The binder covered a patch of a bacterial ferredoxin where two short helices and their neighboring loops present valine, leucine, proline and cysteine side chains, with acidic residues along the rim.

The target sequence was: MTHVVTDNCIKCKYTDCVEVCPVDCFHEGPNFLAIDPAECIDCTLCVEVCPAHAIFEEDELPPDQGHFLAINADLASRWPVLDHILDAPPDADDWNGIANKLEYLDRGEAEHAAPADAKPHDITMKQS

The starting binder, a 64-residue minibinder, was: NLEYIFKIYYKIIKKTVIIFKKRGNKLAARLFKLLAEHLKKSKSDKIKLNFIKVYKRLLKRFLQ

Predicted starting complex, target first:
């Protein structure tokens, strides 16, 4: 069982969920966050803290959001872990509540992947 | 030993719930209540230690 980041996170990316995740299972894209379903321990803290209300338990996923389960798994396998809260984009509040944002999902990589700094995974994420 | 530490933190987090309820911060109170429940239910010492880390982060955020 896992949790799923859904449509409303697109272009909002508030990252409050990252701050409460005990296993750092959130992976950062340019305008979205994805949960690694293999790492999630189903603690539900992220659901409570997300300002966009974009995160759901897998079995409570709204009917029209089901495709985000596979999207989370795919993007989490490609994107770096985010282990600290960031400032949201300046226009995040303008996008919060706008439906059907999938076409705006940026599937590229976040810009902070400098080689020396990208190794934070060696310090923070590879444990265990 | 870790079991004693986990019992102490459970009590501290339960008191933290009461504090934030009295301050009217319902989000904080719900989050700390969930943290206390997970600390008690979890069977993994590693995961319990991670919940204590989350507790400390959230406390710092809400006390600003």
């Amino acid at each position: 069982m896992t949790h799923v980041v859904t449509d409303n996170c697109i272009k909002c990316k508030y990252t409050d969920c990252v701050e409460v995740c005990p296993v750092d299972c959130f992976h950062e894209g340019p305008n979205f966050l994805a949960i690694d379903p293999a790492e999630c321990i189903d603690c539900t803290l992220c659901v409570e803290v997300c300002p966009a209300h974009a995160i759901f338990e897998e079995d409570e996923l709204p009917p029209d959001q089901g495709h985000f389960l596979a999207i989370n798994a795919d993007l989490a396998s490609r994107w770096p872990v985010l282990d600290h809260i960031l400032d949201a984009p300046p226009d995040a509040d303008d996008w919060n509540g706008i439906a059907n944002k999938l076409e705006y999902l940026d599937r590229g990589e976040a810009e902070h992947a400098a080689p020396a700094d990208a190794k934070p995974h060696d310090i923070t994420m590879k444990q265990s | 030993n870790l079991e004693y530490i986990f019992k102490i933190y459970y009590k501290i987090i339960k008191k933290t719930v009461i504090i934030f309820k009295k301050r009217g911060n319902k989000l904080a109170a719900r989050l700390f209540k969930l943290l206390a429940e997970h600390l008690k239910k979890s069977k993994s010492d590693k995961i319990k230690l991670n919940f204590i880390k989350v507790y400390k982060r959230l406390l710092k955020r809400f006390l600003q």

Its second and third helices lay against this patch. Each trial made one swap in the parent sequence, meaning the best design up to that point, and was compared with it. All structures and effects described here are unverified predictions from a structural model.

Under R57K, in the binder's third helix, the predicted interface became weaker. The arginine had hydrogen-bonded to the backbone of target E19, and the lysine variant could not be placed with confidence. Lysine keeps the charge but is shorter and has fewer hydrogen-bond donors, so charge alone was probably not enough. R57 stayed.

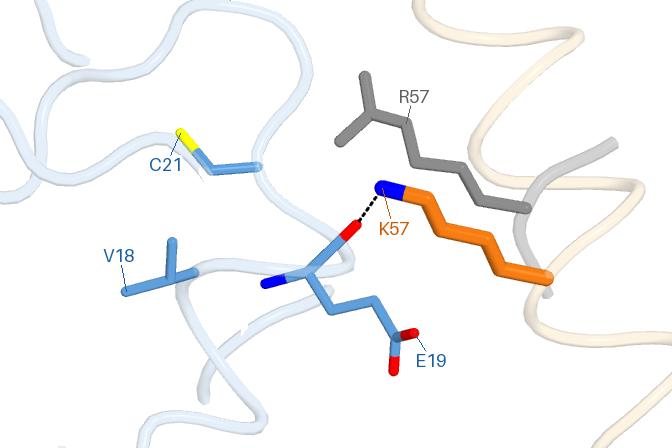
R57K beside target V18, E19 and C21, with the old side chain gray, the new one orange and target residues blue. In every panel, a dashed line is a polar contact in that particular model; the text counts only contacts that most of the models share.

Next, N50L was examined in the same helix, and predicted binding was essentially unaffected by it. The asparagine had rested against target P22 and hydrogen-bonded to its backbone. Leucine kept only the packing, and its nonpolar surface may have offset the lost bond. The parent sequence was unchanged.

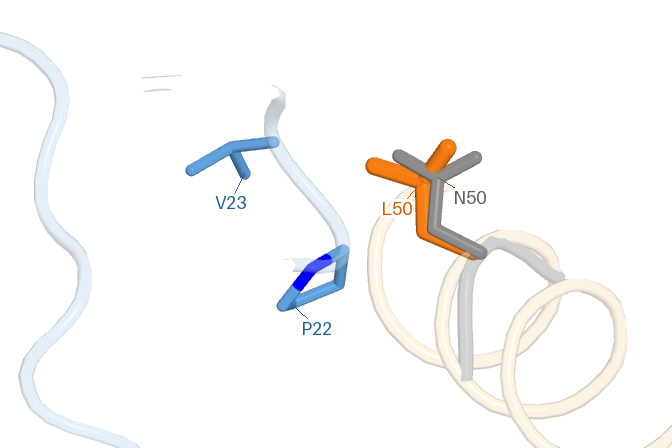
N50L beside target P22 and V23.

Upon V54L, the complex was predicted to form less readily. The binder's valine, one turn further along the third helix, had sat against target V20 and P22. No reliable arrangement emerged with leucine, which may be too long for that space. V54 was kept.

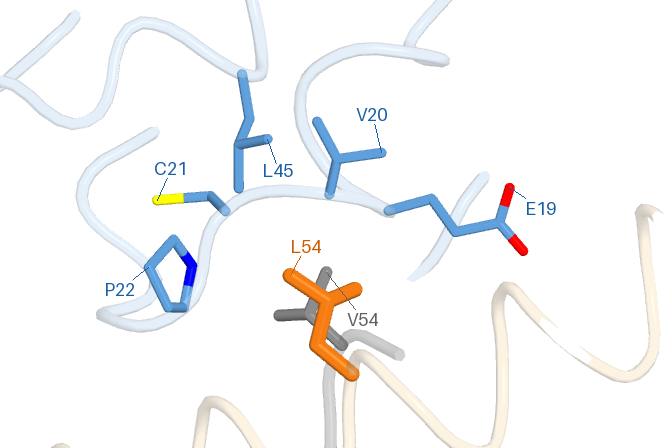
V54L with target E19, V20, C21, P22 and L45.

With L34H applied to the second helix, predicted binding was reduced. The leucine had made a hydrophobic contact with target L45, while the histidine variant's position on the target was uncertain. A polar ring is plausibly a poorer partner for that aliphatic side chain. The swap was dropped.

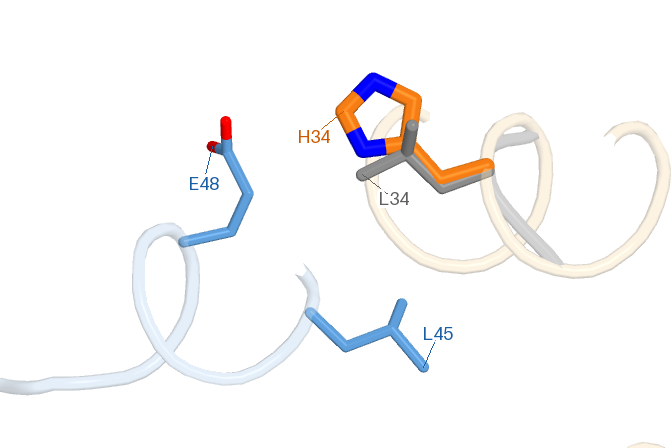
L34H, laid onto the earlier design's pose, near target L45 and E48.

Under H38N, also in the second helix, the modelled interface became much stronger. Asparagine did what histidine had done, hydrogen-bonding to the backbone of target C43 and packing against that residue. Elsewhere, binder L31 gained a contact with target V49. The smaller amide may have let the helix settle more favorably, though the local contacts did not explain so large a gain. H38N entered the parent sequence.

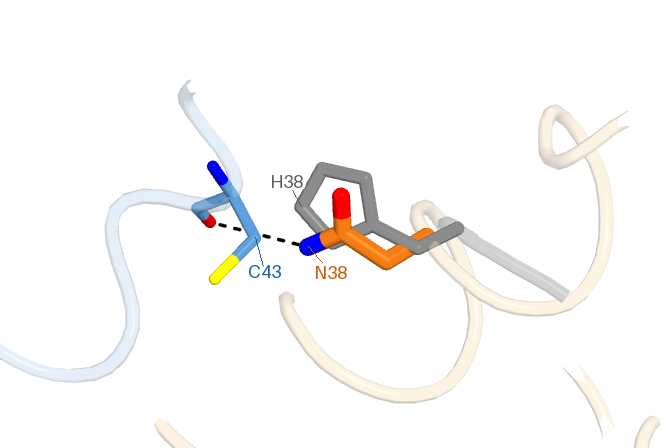
H38N beside target C43.

N50L was then examined with N38 in place, and predicted binding was enhanced by it. As before, leucine gave up the hydrogen bond to the backbone of target P22 and kept the packing. A nonpolar side chain suits a proline ring, but the contacts did not show why the same trade now paid off. Its value apparently depended on binder position 38. N50L was carried forward.

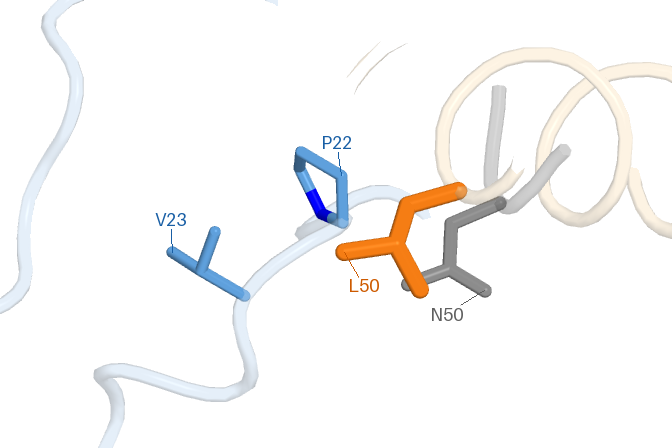
N50L in the N38 background, with target P22 and V23.

Upon L34H in this updated parent sequence, the complex was predicted to form far less readily. Histidine lost the leucine's contact with target L45 and instead lay against target E48, hydrogen-bonding to it. Together with the earlier attempt, this suggested that covering L45 mattered more than adding a polar bond at the rim. L34 remained.

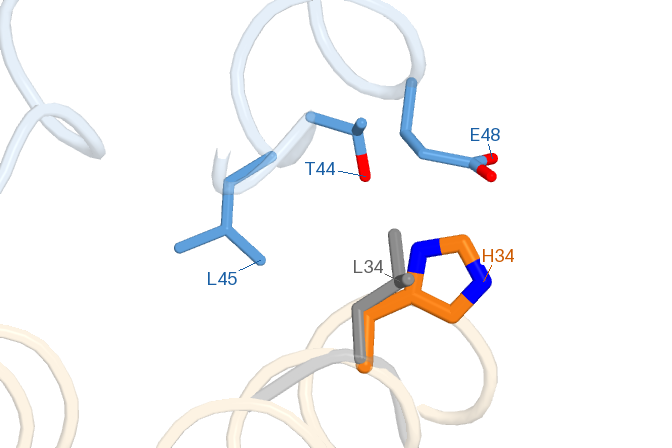
L34H with target T44, L45 and E48.

With K11Y applied to the first helix, predicted binding was enhanced. Neither lysine nor tyrosine touched the target consistently, so the contacts offered no explanation. An indirect effect on the binder's own fold was one possibility. K11Y joined H38N and N50L in the parent sequence.

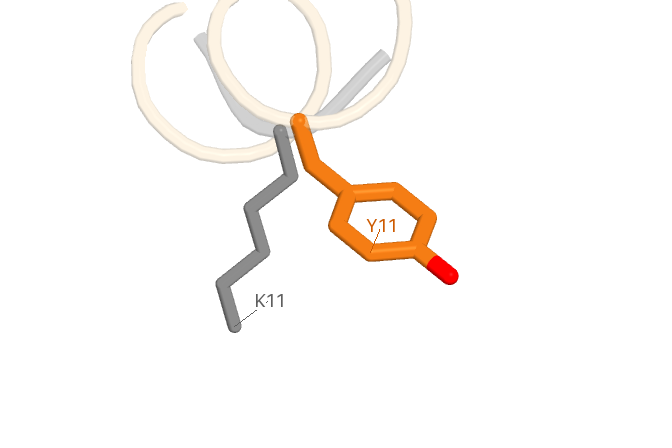
K11Y, with no target residue close enough to be drawn.

Under L50F, the predicted interface became much weaker. The binder's leucine had packed against target P22, and with phenylalanine the model found no convincing docking. Both side chains are hydrophobic, so the bulk and rigidity of the ring were the likelier problem. L50 was retained.

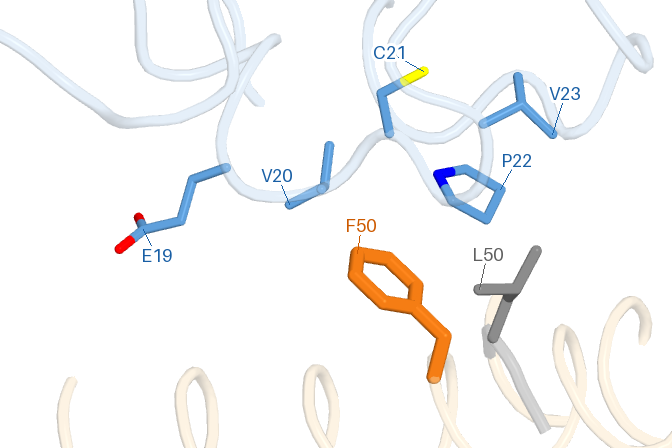
L50F with target E19, V20, C21, P22 and V23.

L27I, in the second helix, was examined next, and predicted binding was diminished by it. In the parent sequence this leucine only grazed target E48 and V49, and isoleucine made no lasting contact. Losing so faint a touch explained little, although isoleucine's branching near the backbone also suits a helix less well. L27 stayed.

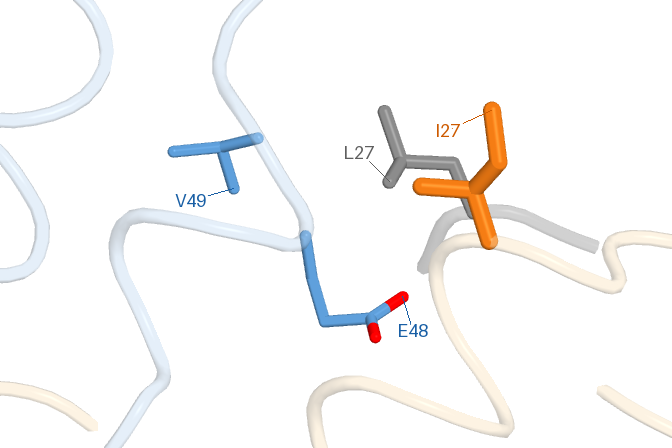
L27I near target E48 and V49.

Upon I47L, in the third helix, the complex was predicted to form less readily. Isoleucine had brushed target V23 and I41, whereas leucine packed more definitely on I41 alone. The firmer contact brought no benefit, and the contacts left the cause of the decline unclear. The parent sequence kept I47.

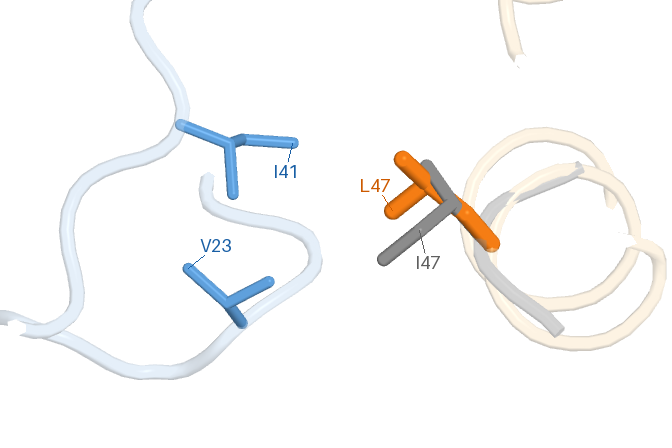
I47L beside target V23 and I41.

With R61Y applied near the end of the third helix, predicted binding was sharply reduced. Arginine had formed salt bridges with target D16 and E19, while tyrosine managed only a hydrogen bond to D16. A neutral hydroxyl probably could not replace a positive charge facing these carboxylates. The swap was discarded.

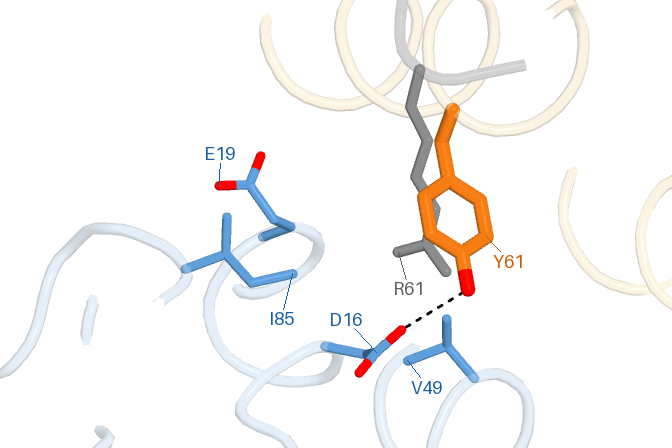
R61Y with target D16, E19, V49 and I85.

Under F51Y, the modelled interface became much weaker. The binder's phenylalanine had reached from the third helix into the middle of the patch, against target P22, I41, C43 and L45. Tyrosine kept P22 and C43 but lost I41 and L45. Its hydroxyl likely fitted poorly among these nonpolar side chains and displaced the ring. F51 was kept.

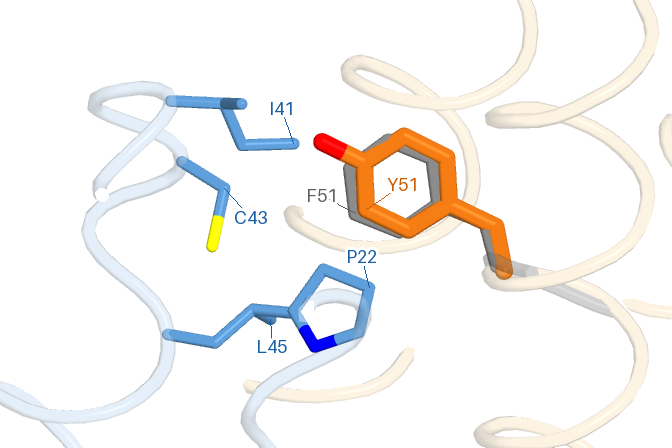
F51Y among target P22, I41, C43 and L45.

L50Y was examined next, and predicted binding was greatly diminished by it. Where the binder's leucine had rested on target P22, tyrosine left the complex without a dependable geometry. Phenylalanine had fared similarly, which pointed to the aromatic ring more than the hydroxyl. L50 again stayed.

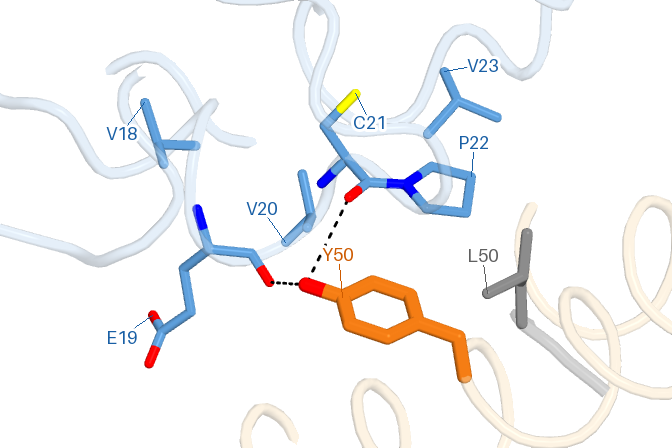
L50Y with target V18, E19, V20, C21, P22 and V23.

Upon R61E, the complex was predicted to form far less readily. The binder's arginine had paired with target D16 and E19, and the glutamate variant could not be positioned reliably. Reversing the charge would be expected to turn attraction into repulsion. As with tyrosine, the result fitted a need for positive charge, and R61 remained.

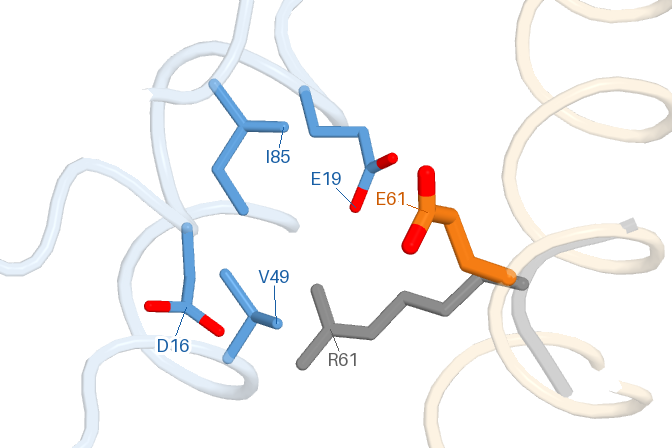
R61E, laid onto the earlier design's pose, near target D16, E19, V49 and I85.

With L31K applied to the second helix, predicted binding was strongly reduced. Leucine had packed against target E48 and V49, and the lysine variant had no well-defined placement. Although lysine could in principle pair with E48, this position seemed to need a nonpolar side chain against V49. The swap was not kept.

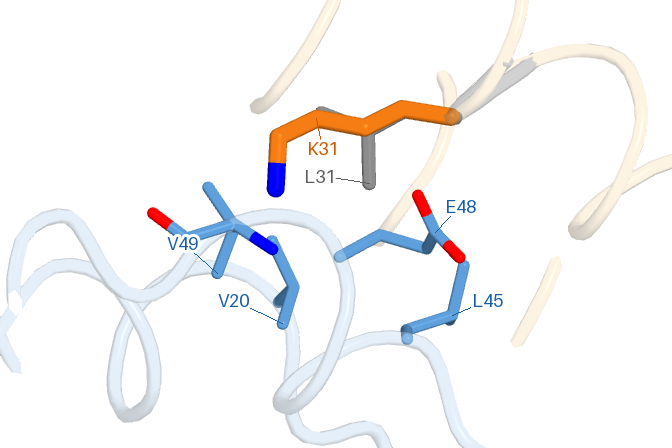
L31K, laid onto the earlier design's pose, near target V20, L45, E48 and V49.

The best design overall was K11Y/H38N/N50L. It was predicted to bind far better than the starting binder, and its interface was modelled with confidence.

Its sequence was: NLEYIFKIYYYIIKKTVIIFKKRGNKLAARLFKLLAENLKKSKSDKIKLLFIKVYKRLLKRFLQ

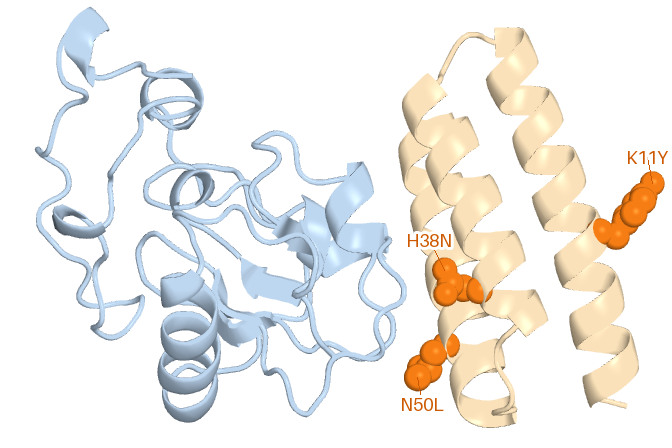
The whole final complex, with the target pale blue, the binder pale orange and the side chains changed by K11Y/H38N/N50L as orange spheres.

For this target, the predictions favored a closely fitted hydrophobic center. Binder F51 lay against target P22, I41, C43 and L45, with binder V54 on target V20 and P22 and binder L50 on target P22. From the second helix, binder L31 covered target E48 and V49, and binder L34 covered target T44 and L45. Binder L35 and L58 added packing on target L45 and V20, respectively, but were never varied.

Around that center, the predictions favored specific polar side chains: asparagine at binder position 38 for the backbone of target C43, arginine at 57 for the backbone of target E19, and arginine at 61 for the charges of target D16 and E19. Binder R30 formed a salt bridge with target E48 but went untested. Tyrosine at binder position 11 helped for reasons the interface did not reveal.

The changes to avoid in the binder, by these predictions, were aromatic rings at 50, a longer side chain at 54, and added polarity or charge at 31, 34 and 51. Removing the positive charge at 61 was also disfavored, as were the seemingly conservative L27I, I47L and R57K.